# Reshaping a nanobody against BarA

The starting design is a 115-residue nanobody directed at a portion of BarA, a bacterial signal transduction histidine kinase. All structures and binding outcomes here are computed predictions, not measured results.

Target sequence: MKVLYIDDSPLQIKLMGIFLKNNPKLELVPAQSGKEGIYKAQNEPTDIILLDMEMPEMDGEAVLKALKQSHLTSDIPVIMFTSSDEPGLEEKLVNLGAAAFLKKPHGIQALNNTITMVIDRAN

Starting nanobody: QVQLVESGGGLVQAGGSLRLSCAASGFTSPILIAYWYRQAPGKEREWVAAILIEDGLTEYADSVKGRFTISRDNAKNTVYLQMNSLKPEDTAVYYCYVVADSGYWGQGTQVTVSA

Backbone model:
Amino acid sequence: MKVLYIDDSPLQIKLMGIFLKNNPKLELVPAQSGKEGIYKAQNEPTDIILLDMEMPEMDGEAVLKALKQSHLTSDIPVIMFTSSDEPGLEEKLVNLGAAAFLKKPHGIQALNNTITMVIDRAN
Amino acid sequence: QVQLVESGGGLVQAGGSLRLSCAASGFTSPILIAYWYRQAPGKEREWVAAILIEDGLTEYADSVKGRFTISRDNAKNTVYLQMNSLKPEDTAVYYCYVVADSGYWGQGTQVTVSA
Repeated sequence: MKVLYIDDSPLQIKLMGIFLKNNPKLELVPAQSGKEGIYKAQNEPTDIILLDMEMPEMDGEAVLKALKQSHLTSDIPVIMFTSSDEPGLEEKLVNLGAAAFLKKPHGIQALNNTITMVIDRAN
Repeated sequence: QVQLVESGGGLVQAGGSLRLSCAASGFTSPILIAYWYRQAPGKEREWVAAILIEDGLTEYADSVKGRFTISRDNAKNTVYLQMNSLKPEDTAVYYCYVVADSGYWGQGTQVTVSA
């Protein structure tokens, strides 16, 4: 199962690799910008997207909108995975089509369970 | 039994330096990543710096980049924040936050930078 992780932070991408290393059913596919993430989602098989909110040039809200507006990617479930404390953010992102919202940092067990739940709902 | 003890805060003049320490004890799982956060009076707590413990990869908030350095001493299970060229805007309570099997906050240490 391919997990596309869109986050401009090399540190966060490496940390995600550490959290997922003991789950051989998951393959991490990194993208370090919103544009790269959208390109990969449109051009490679992707089962689920993990999306950070805070990125330069194209933030996570803009990426989520673009993914949900395109017929190539609108059916891919998106988990927002962010450290943002903005009030009302979770409700806003769910209304824009996010499948779930997780706050950074989370342990691997919470992430695995959330991925499983979201995949089960999509099917 | 898990403890995070911050130290090194105090009063310093603008342009000065301070070094904060965060000593971790009682952990049964390895610490994966450590952060420094700060909270100024009347503001939300904000991220300052992060270090991935395994390889020392660091990231900084734009407001402190070039002035602050996060580091660790894995033998002492301790994380540091070296703060140089301090400004009055850096006045805040500084918090250590670490992630191991869970996330843990320190109690905070006050840094006050006078003009």

Numbering runs sequentially along each chain, with no antibody scheme. The nanobody sits mainly against a helix near the target's N-terminus. From its CDR2 loop, Leu52 lies across target Leu11, Lys14, Leu15 and Ile18, while Leu57 also meets Leu11. Nearby, nanobody Asp55 forms a salt bridge with target Lys14, and Glu59 hydrogen-bonds to target Ser9 and the Leu11 backbone. In CDR1, Ile33 rests on target Leu15, and Tyr35 joins Tyr97 of CDR3 against Pro105 in a target loop. All replacements are made in the nanobody, each on the best design so far, called the current lead.

1. Leu32 to Ile, Ile51 to Ala and Leu57 to Trp together score far below the starting design. Leu57 had rested against target Leu11, while the other two only grazed the helix, and the candidate cannot be placed reliably on BarA. Tryptophan may be too bulky here, but three simultaneous replacements leave the cause open.

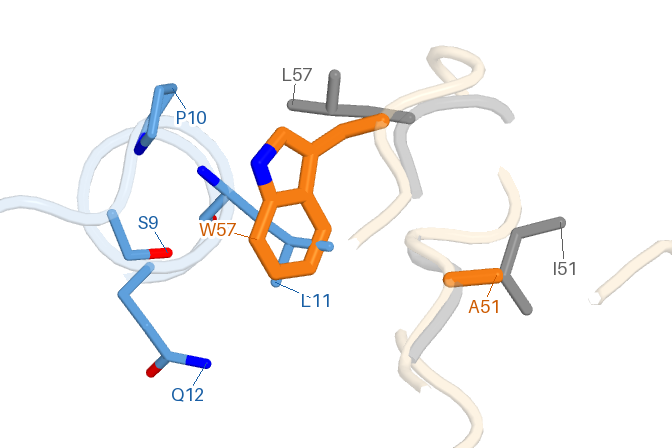
Leu57 to Trp and Ile51 to Ala are laid onto the earlier pose, with old side chains gray, new ones orange, and target Ser9, Pro10, Leu11 and Gln12 blue. These views use one predicted model apiece and draw its polar contacts as dashes; only those that persist from model to model count as bonds in the text.

2. With Ile51 to Met, Leu52 to His and Leu57 to Lys, predicted affinity falls sharply. Both leucines had covered target Leu11, with Leu52 reaching further along the helix, and no dependable binding arrangement remains. Polar histidine and charged lysine are plausibly poor partners for this largely hydrophobic surface.

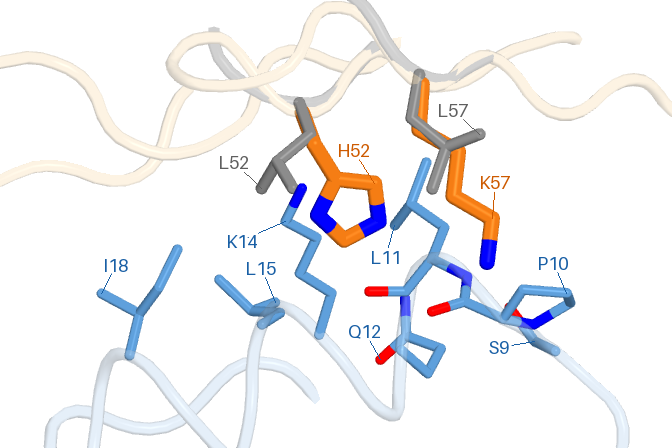
Leu52 to His and Leu57 to Lys are overlaid on the earlier pose near target Leu11, Lys14, Leu15 and Ile18.

3. Leu32 to Ile, alone, scores above the starting design and becomes the current lead. Leucine only brushed target Leu15 and Phe19, whereas isoleucine settles against Ile18 and Phe19. Branching closer to the backbone seems to fit this patch better, even though nanobody Glu59 loses its hydrogen bond to the target backbone. This suggests that the first candidate suffered from its other replacements.

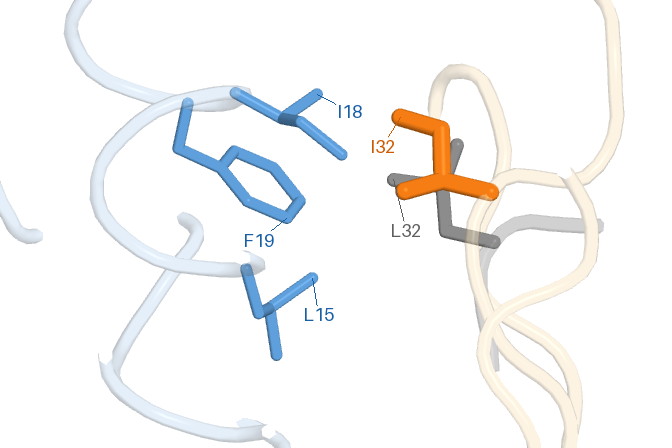
Leu32 to Ile is shown beside target Leu15, Ile18 and Phe19.

4. Tyr35 to Leu lowers predicted affinity steeply. The tyrosine had lain against target Pro105, and with leucine the complex is no longer modelled with confidence. Aromatic rings make good flat partners for proline, and a shorter, branched side chain probably cannot supply that surface.

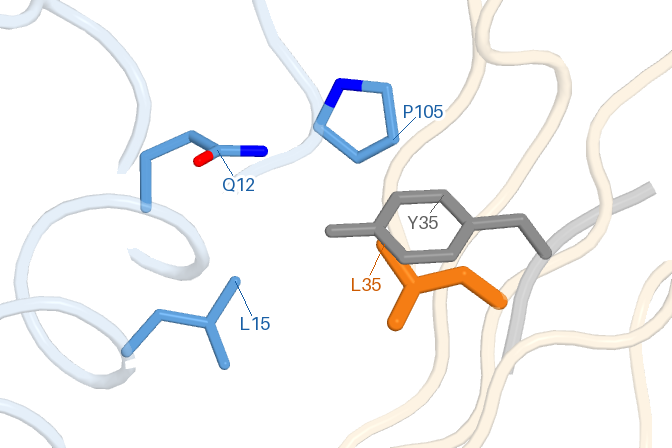
Tyr35 to Leu appears with target Gln12, Leu15 and Pro105.

5. Tyr35 to Phe, Ala50 to Asn and Ile51 to Met put this candidate far below the current lead. Its position on the target is uncertain, although phenylalanine keeps the ring that met target Pro105. The missing hydroxyl could matter, as could the changes at 50 and 51, where the old residues lightly touched target Leu11.

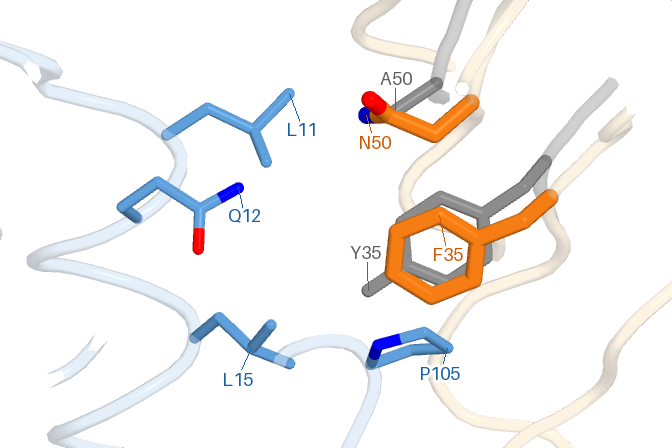
Tyr35 to Phe and Ala50 to Asn are drawn with target Leu11, Gln12, Leu15 and Pro105.

6. Asp55 to Tyr brings a large fall in predicted affinity. Aspartate had both touched target Lys14 and paired with its positive charge. A neutral, bulky tyrosine cannot form that salt bridge, which may be why no convincing complex emerges.

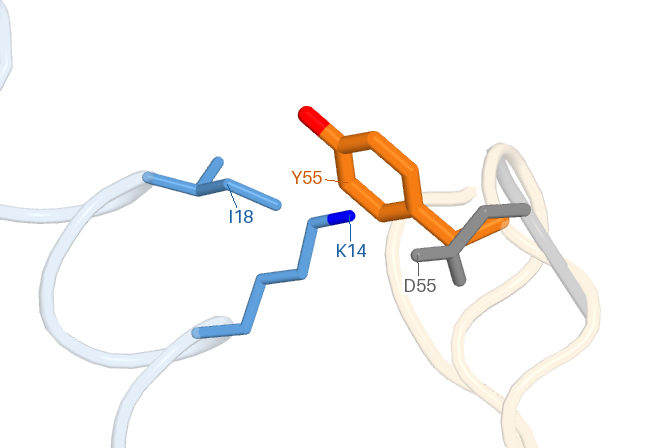
Asp55 to Tyr is superimposed on the earlier pose beside target Lys14 and Ile18.

7. With Ser29 to Phe, Val99 to Ala and Asp101 to Met, predicted affinity rises, and all three enter the current lead. Position 29 has no lasting target contact before or after. Position 99 gives up target Phe19, and both Ala99 and Met101 just skim target Gln109, so the local contacts hardly explain the gain. Elsewhere, Tyr35 gains a hydrogen bond to target Gln12, Glu44 meets target Asp85 and Glu59 closes against target Ser9, while Asp55 retains only its salt bridge. The nanobody may have reseated slightly, but no single replacement can be credited.

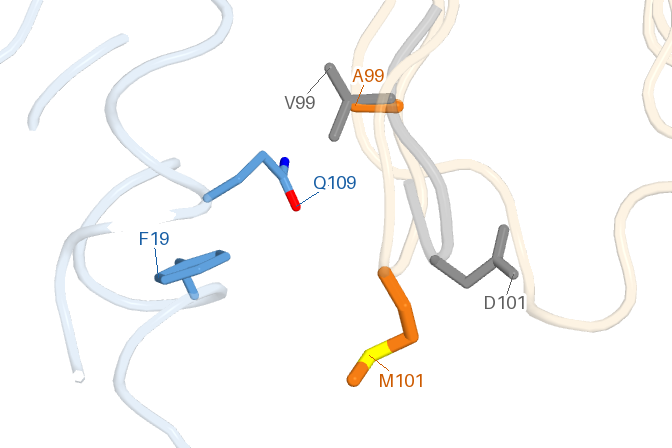
Val99 to Ala and Asp101 to Met are shown with target Phe19 and Gln109.

8. Combining Ile32 to Thr, Asp55 to Leu and Leu57 to Val scores far below the current lead. The old residues engaged target Ile18, Lys14 and Leu11 respectively, and the new set has no reliable placement. Added polarity at 32, lost charge at 55 and shorter reach at 57 could each contribute.

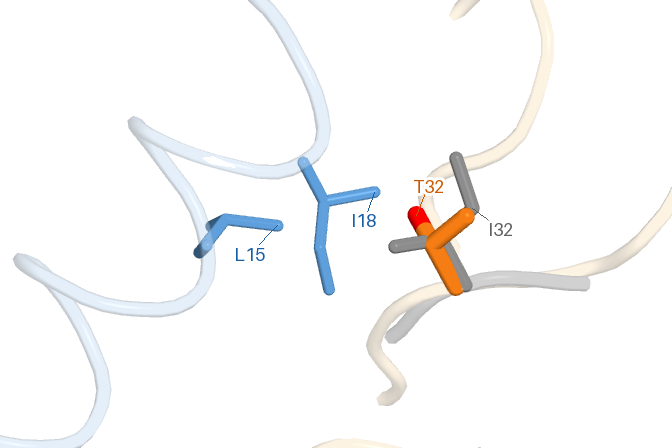
Ile32 to Thr is laid onto the earlier pose next to target Leu15 and Ile18.

9. Leu52 to Phe, Thr58 to Asn and Glu59 to Leu cut predicted affinity heavily. Thr58 had little contact, but Leu52 fitted against target Lys14, Leu15 and Ile18, where a rigid ring may crowd. Leucine at 59 also cannot reproduce glutamate's hydrogen bonds to target Ser9 and the Leu11 backbone. The modelled complex is too uncertain to separate these possibilities.

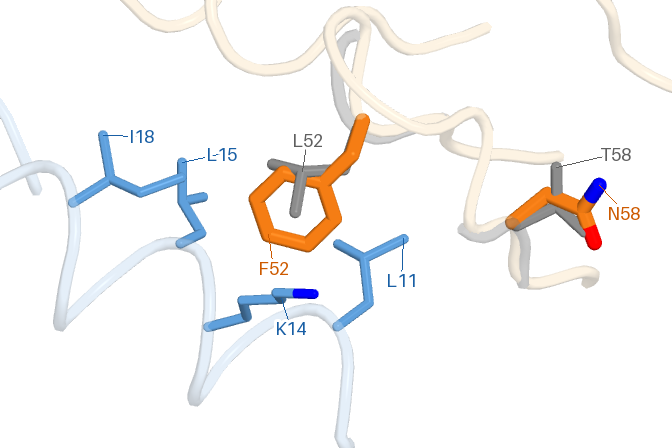
Leu52 to Phe and Thr58 to Asn are overlaid on the earlier pose with target Leu11, Lys14, Leu15 and Ile18.

10. The candidate carrying Ala50 to Ile, Ile51 to Tyr and Leu52 to Glu scores far below the current lead. Two residues beside target Leu11 grow larger, and a charge replaces the leucine that covered target Leu15 and Ile18. Either crowding or the cost of burying a carboxylate could explain why it finds no clear seat on BarA.

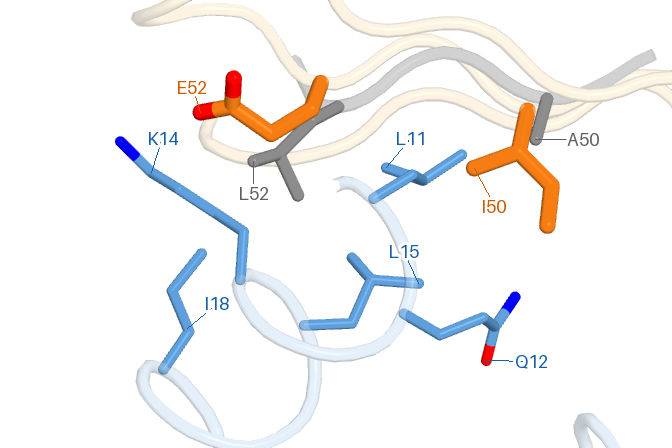
Leu52 to Glu and Ala50 to Ile appear among target Leu11, Gln12, Lys14, Leu15 and Ile18.

11. Glu59 to Arg sends predicted affinity sharply down. Glutamate had accepted hydrogen bonds from target Ser9 and the Leu11 backbone, and with arginine no trustworthy arrangement appears. The first turn of a helix exposes backbone NH groups that welcome a negative charge, so a positive hydrogen-bond donor is probably a mismatch.

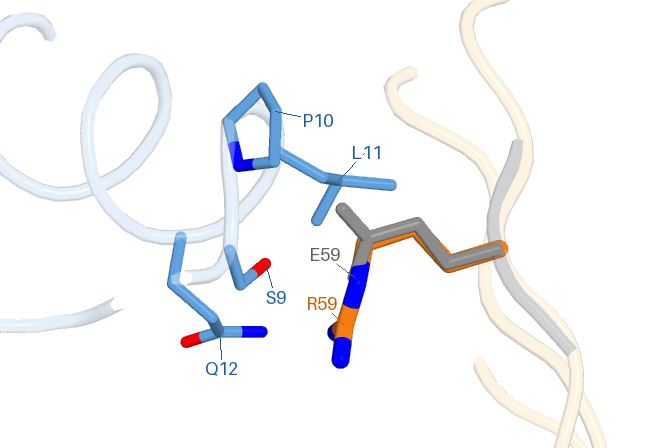
Glu59 to Arg is placed on the earlier pose by target Ser9, Pro10, Leu11 and Gln12.

12. Ile32 to Thr, by itself, scores far below the current lead. Isoleucine had leaned on target Ile18, and the threonine version cannot be positioned with confidence. Threonine branches at the same carbon but is smaller and carries a hydroxyl, so branching alone appears insufficient.

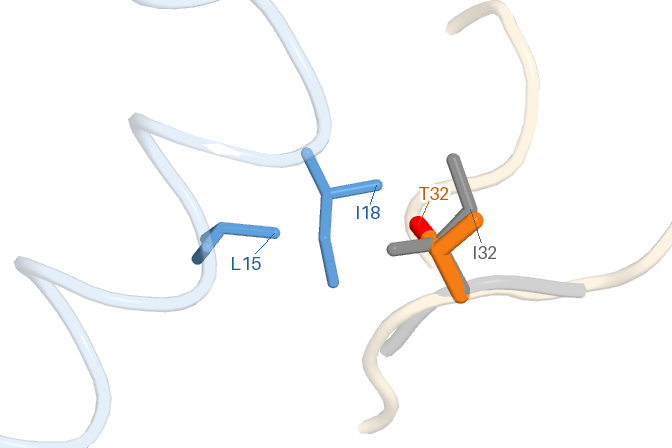
Ile32 to Thr is superimposed on the earlier pose near target Leu15 and Ile18.

13. After Glu59 to Tyr, Tyr97 to Lys and Gly103 to Thr, predicted affinity falls a long way. The candidate loses both the carboxylate at the start of the target helix and the ring that lay against target Pro105 and His106, hydrogen-bonding to the latter. Gly103 had only grazed target His106 and Gln109. No dependable complex results, and any of the three could be responsible.

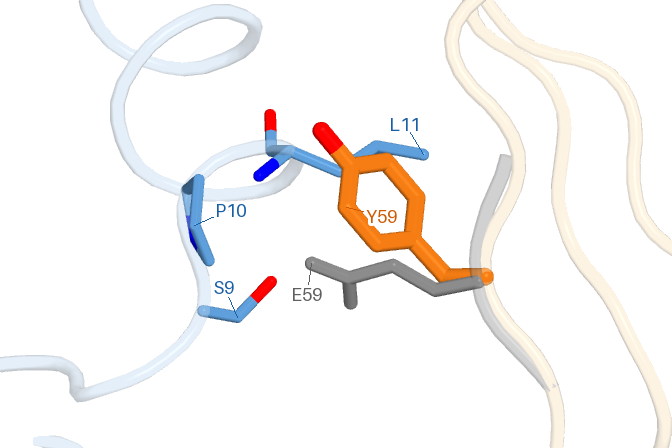
Glu59 to Tyr is laid onto the earlier pose beside target Ser9, Pro10 and Leu11.

14. Ile32 to Val scores about level with the current lead, which keeps isoleucine. Valine preserves the contact with target Ile18. Because valine and threonine have nearly the same shape, their different outcomes suggest that this position needs a nonpolar surface more than it needs isoleucine's extra carbon.

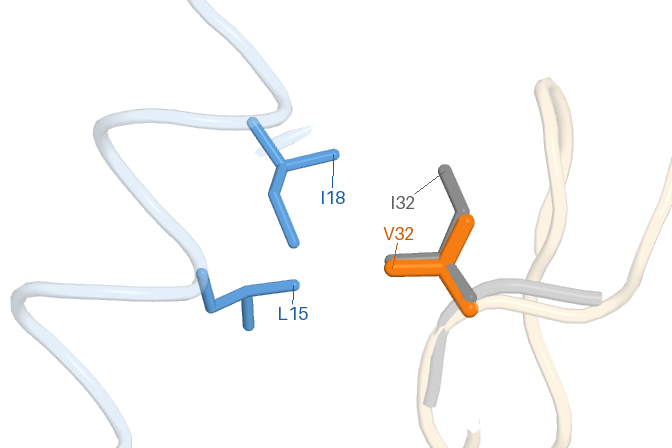
Ile32 to Val is shown with target Leu15 and Ile18.

15. Leu57 to Met, Ala100 to Gly and Ser102 to Asp raise predicted affinity greatly, and this candidate becomes the current lead. Met57 keeps the contact with target Leu11 and adds Pro10. Ala100 had no stable contact, but Gly100 forms a backbone-to-backbone hydrogen bond with target Ile108. Neighbouring Met101 now rests on target Ile108 and pairs its backbone with those of Ile108 and Gln109, although Tyr97 loses its hydrogen bond to target His106. Asp102, like the serine before it, makes only glancing contact. Glycine's flexibility may let CDR3 align with the target backbone, but the three replacements are not tested separately.

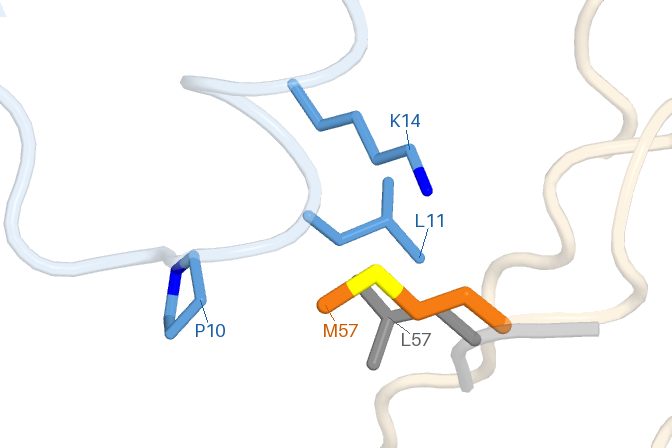
Leu57 to Met is drawn with target Pro10, Leu11 and Lys14.

16. Ile32 to Thr, made on this new lead, scores far below it. Isoleucine had fitted against target Ile18 and Phe19, whereas threonine only skims Leu15 and Ile18. Nanobody Gly100 and Met101 also lose their hold on target Ile108, though Tyr97 regains its hydrogen bond to target His106. Hydrophobic contact in CDR1 may therefore help keep CDR3 in place.

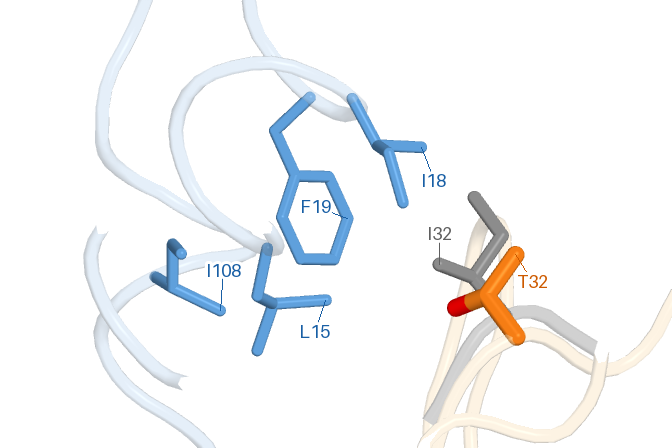
Ile32 to Thr appears with target Leu15, Ile18, Phe19 and Ile108.

The best design overall is candidate 15, which scores far above the start and has a confidently predicted interface. It carries Ser29 to Phe, Leu32 to Ile, Leu57 to Met, Val99 to Ala, Ala100 to Gly, Asp101 to Met and Ser102 to Asp.

Final nanobody: QVQLVESGGGLVQAGGSLRLSCAASGFTFPIIIAYWYRQAPGKEREWVAAILIEDGMTEYADSVKGRFTISRDNAKNTVYLQMNSLKPEDTAVYYCYVAGMDGYWGQGTQVTVSA

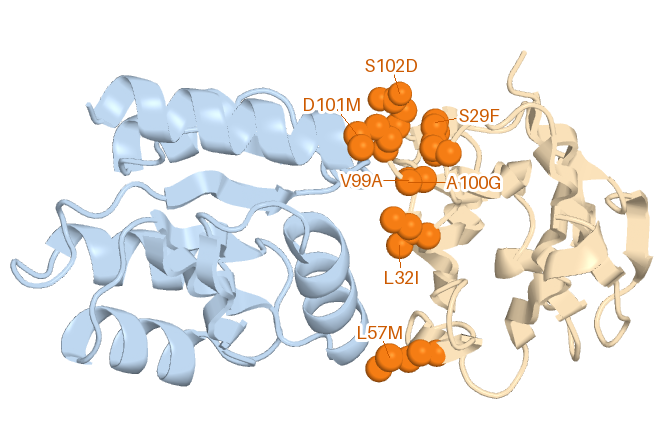
The whole final complex shows the target in pale blue and the nanobody in pale orange, with side chains that differ from the start as orange spheres.

The predictions favor a binder that covers target Leu11, Leu15, Ile18 and Phe19 with nonpolar side chains of modest size. On the nanobody, that means Ile or Val at 32, alongside Ile33, Ala50, Leu52 and Met or Leu at 57. They favor two acidic residues at the edge of this patch, Asp55 for target Lys14 and Glu59 for the start of the helix. Around target Pro105, the best design keeps aromatic Tyr35 and Tyr97, supported by its framework Tyr37 and Trp105. Its CDR3 reaches the backbone of target Ile108 and Gln109 through Gly100 and Met101, although both arrive in grouped replacements.

The clearest things to avoid, each computed as a single replacement, are polar Thr at 32, non-aromatic Leu at 35, uncharged Tyr at 55 and positive Arg at 59. Bulky or polar residues at 50, 52 and 57 also look unfavorable, but that evidence comes only from combinations.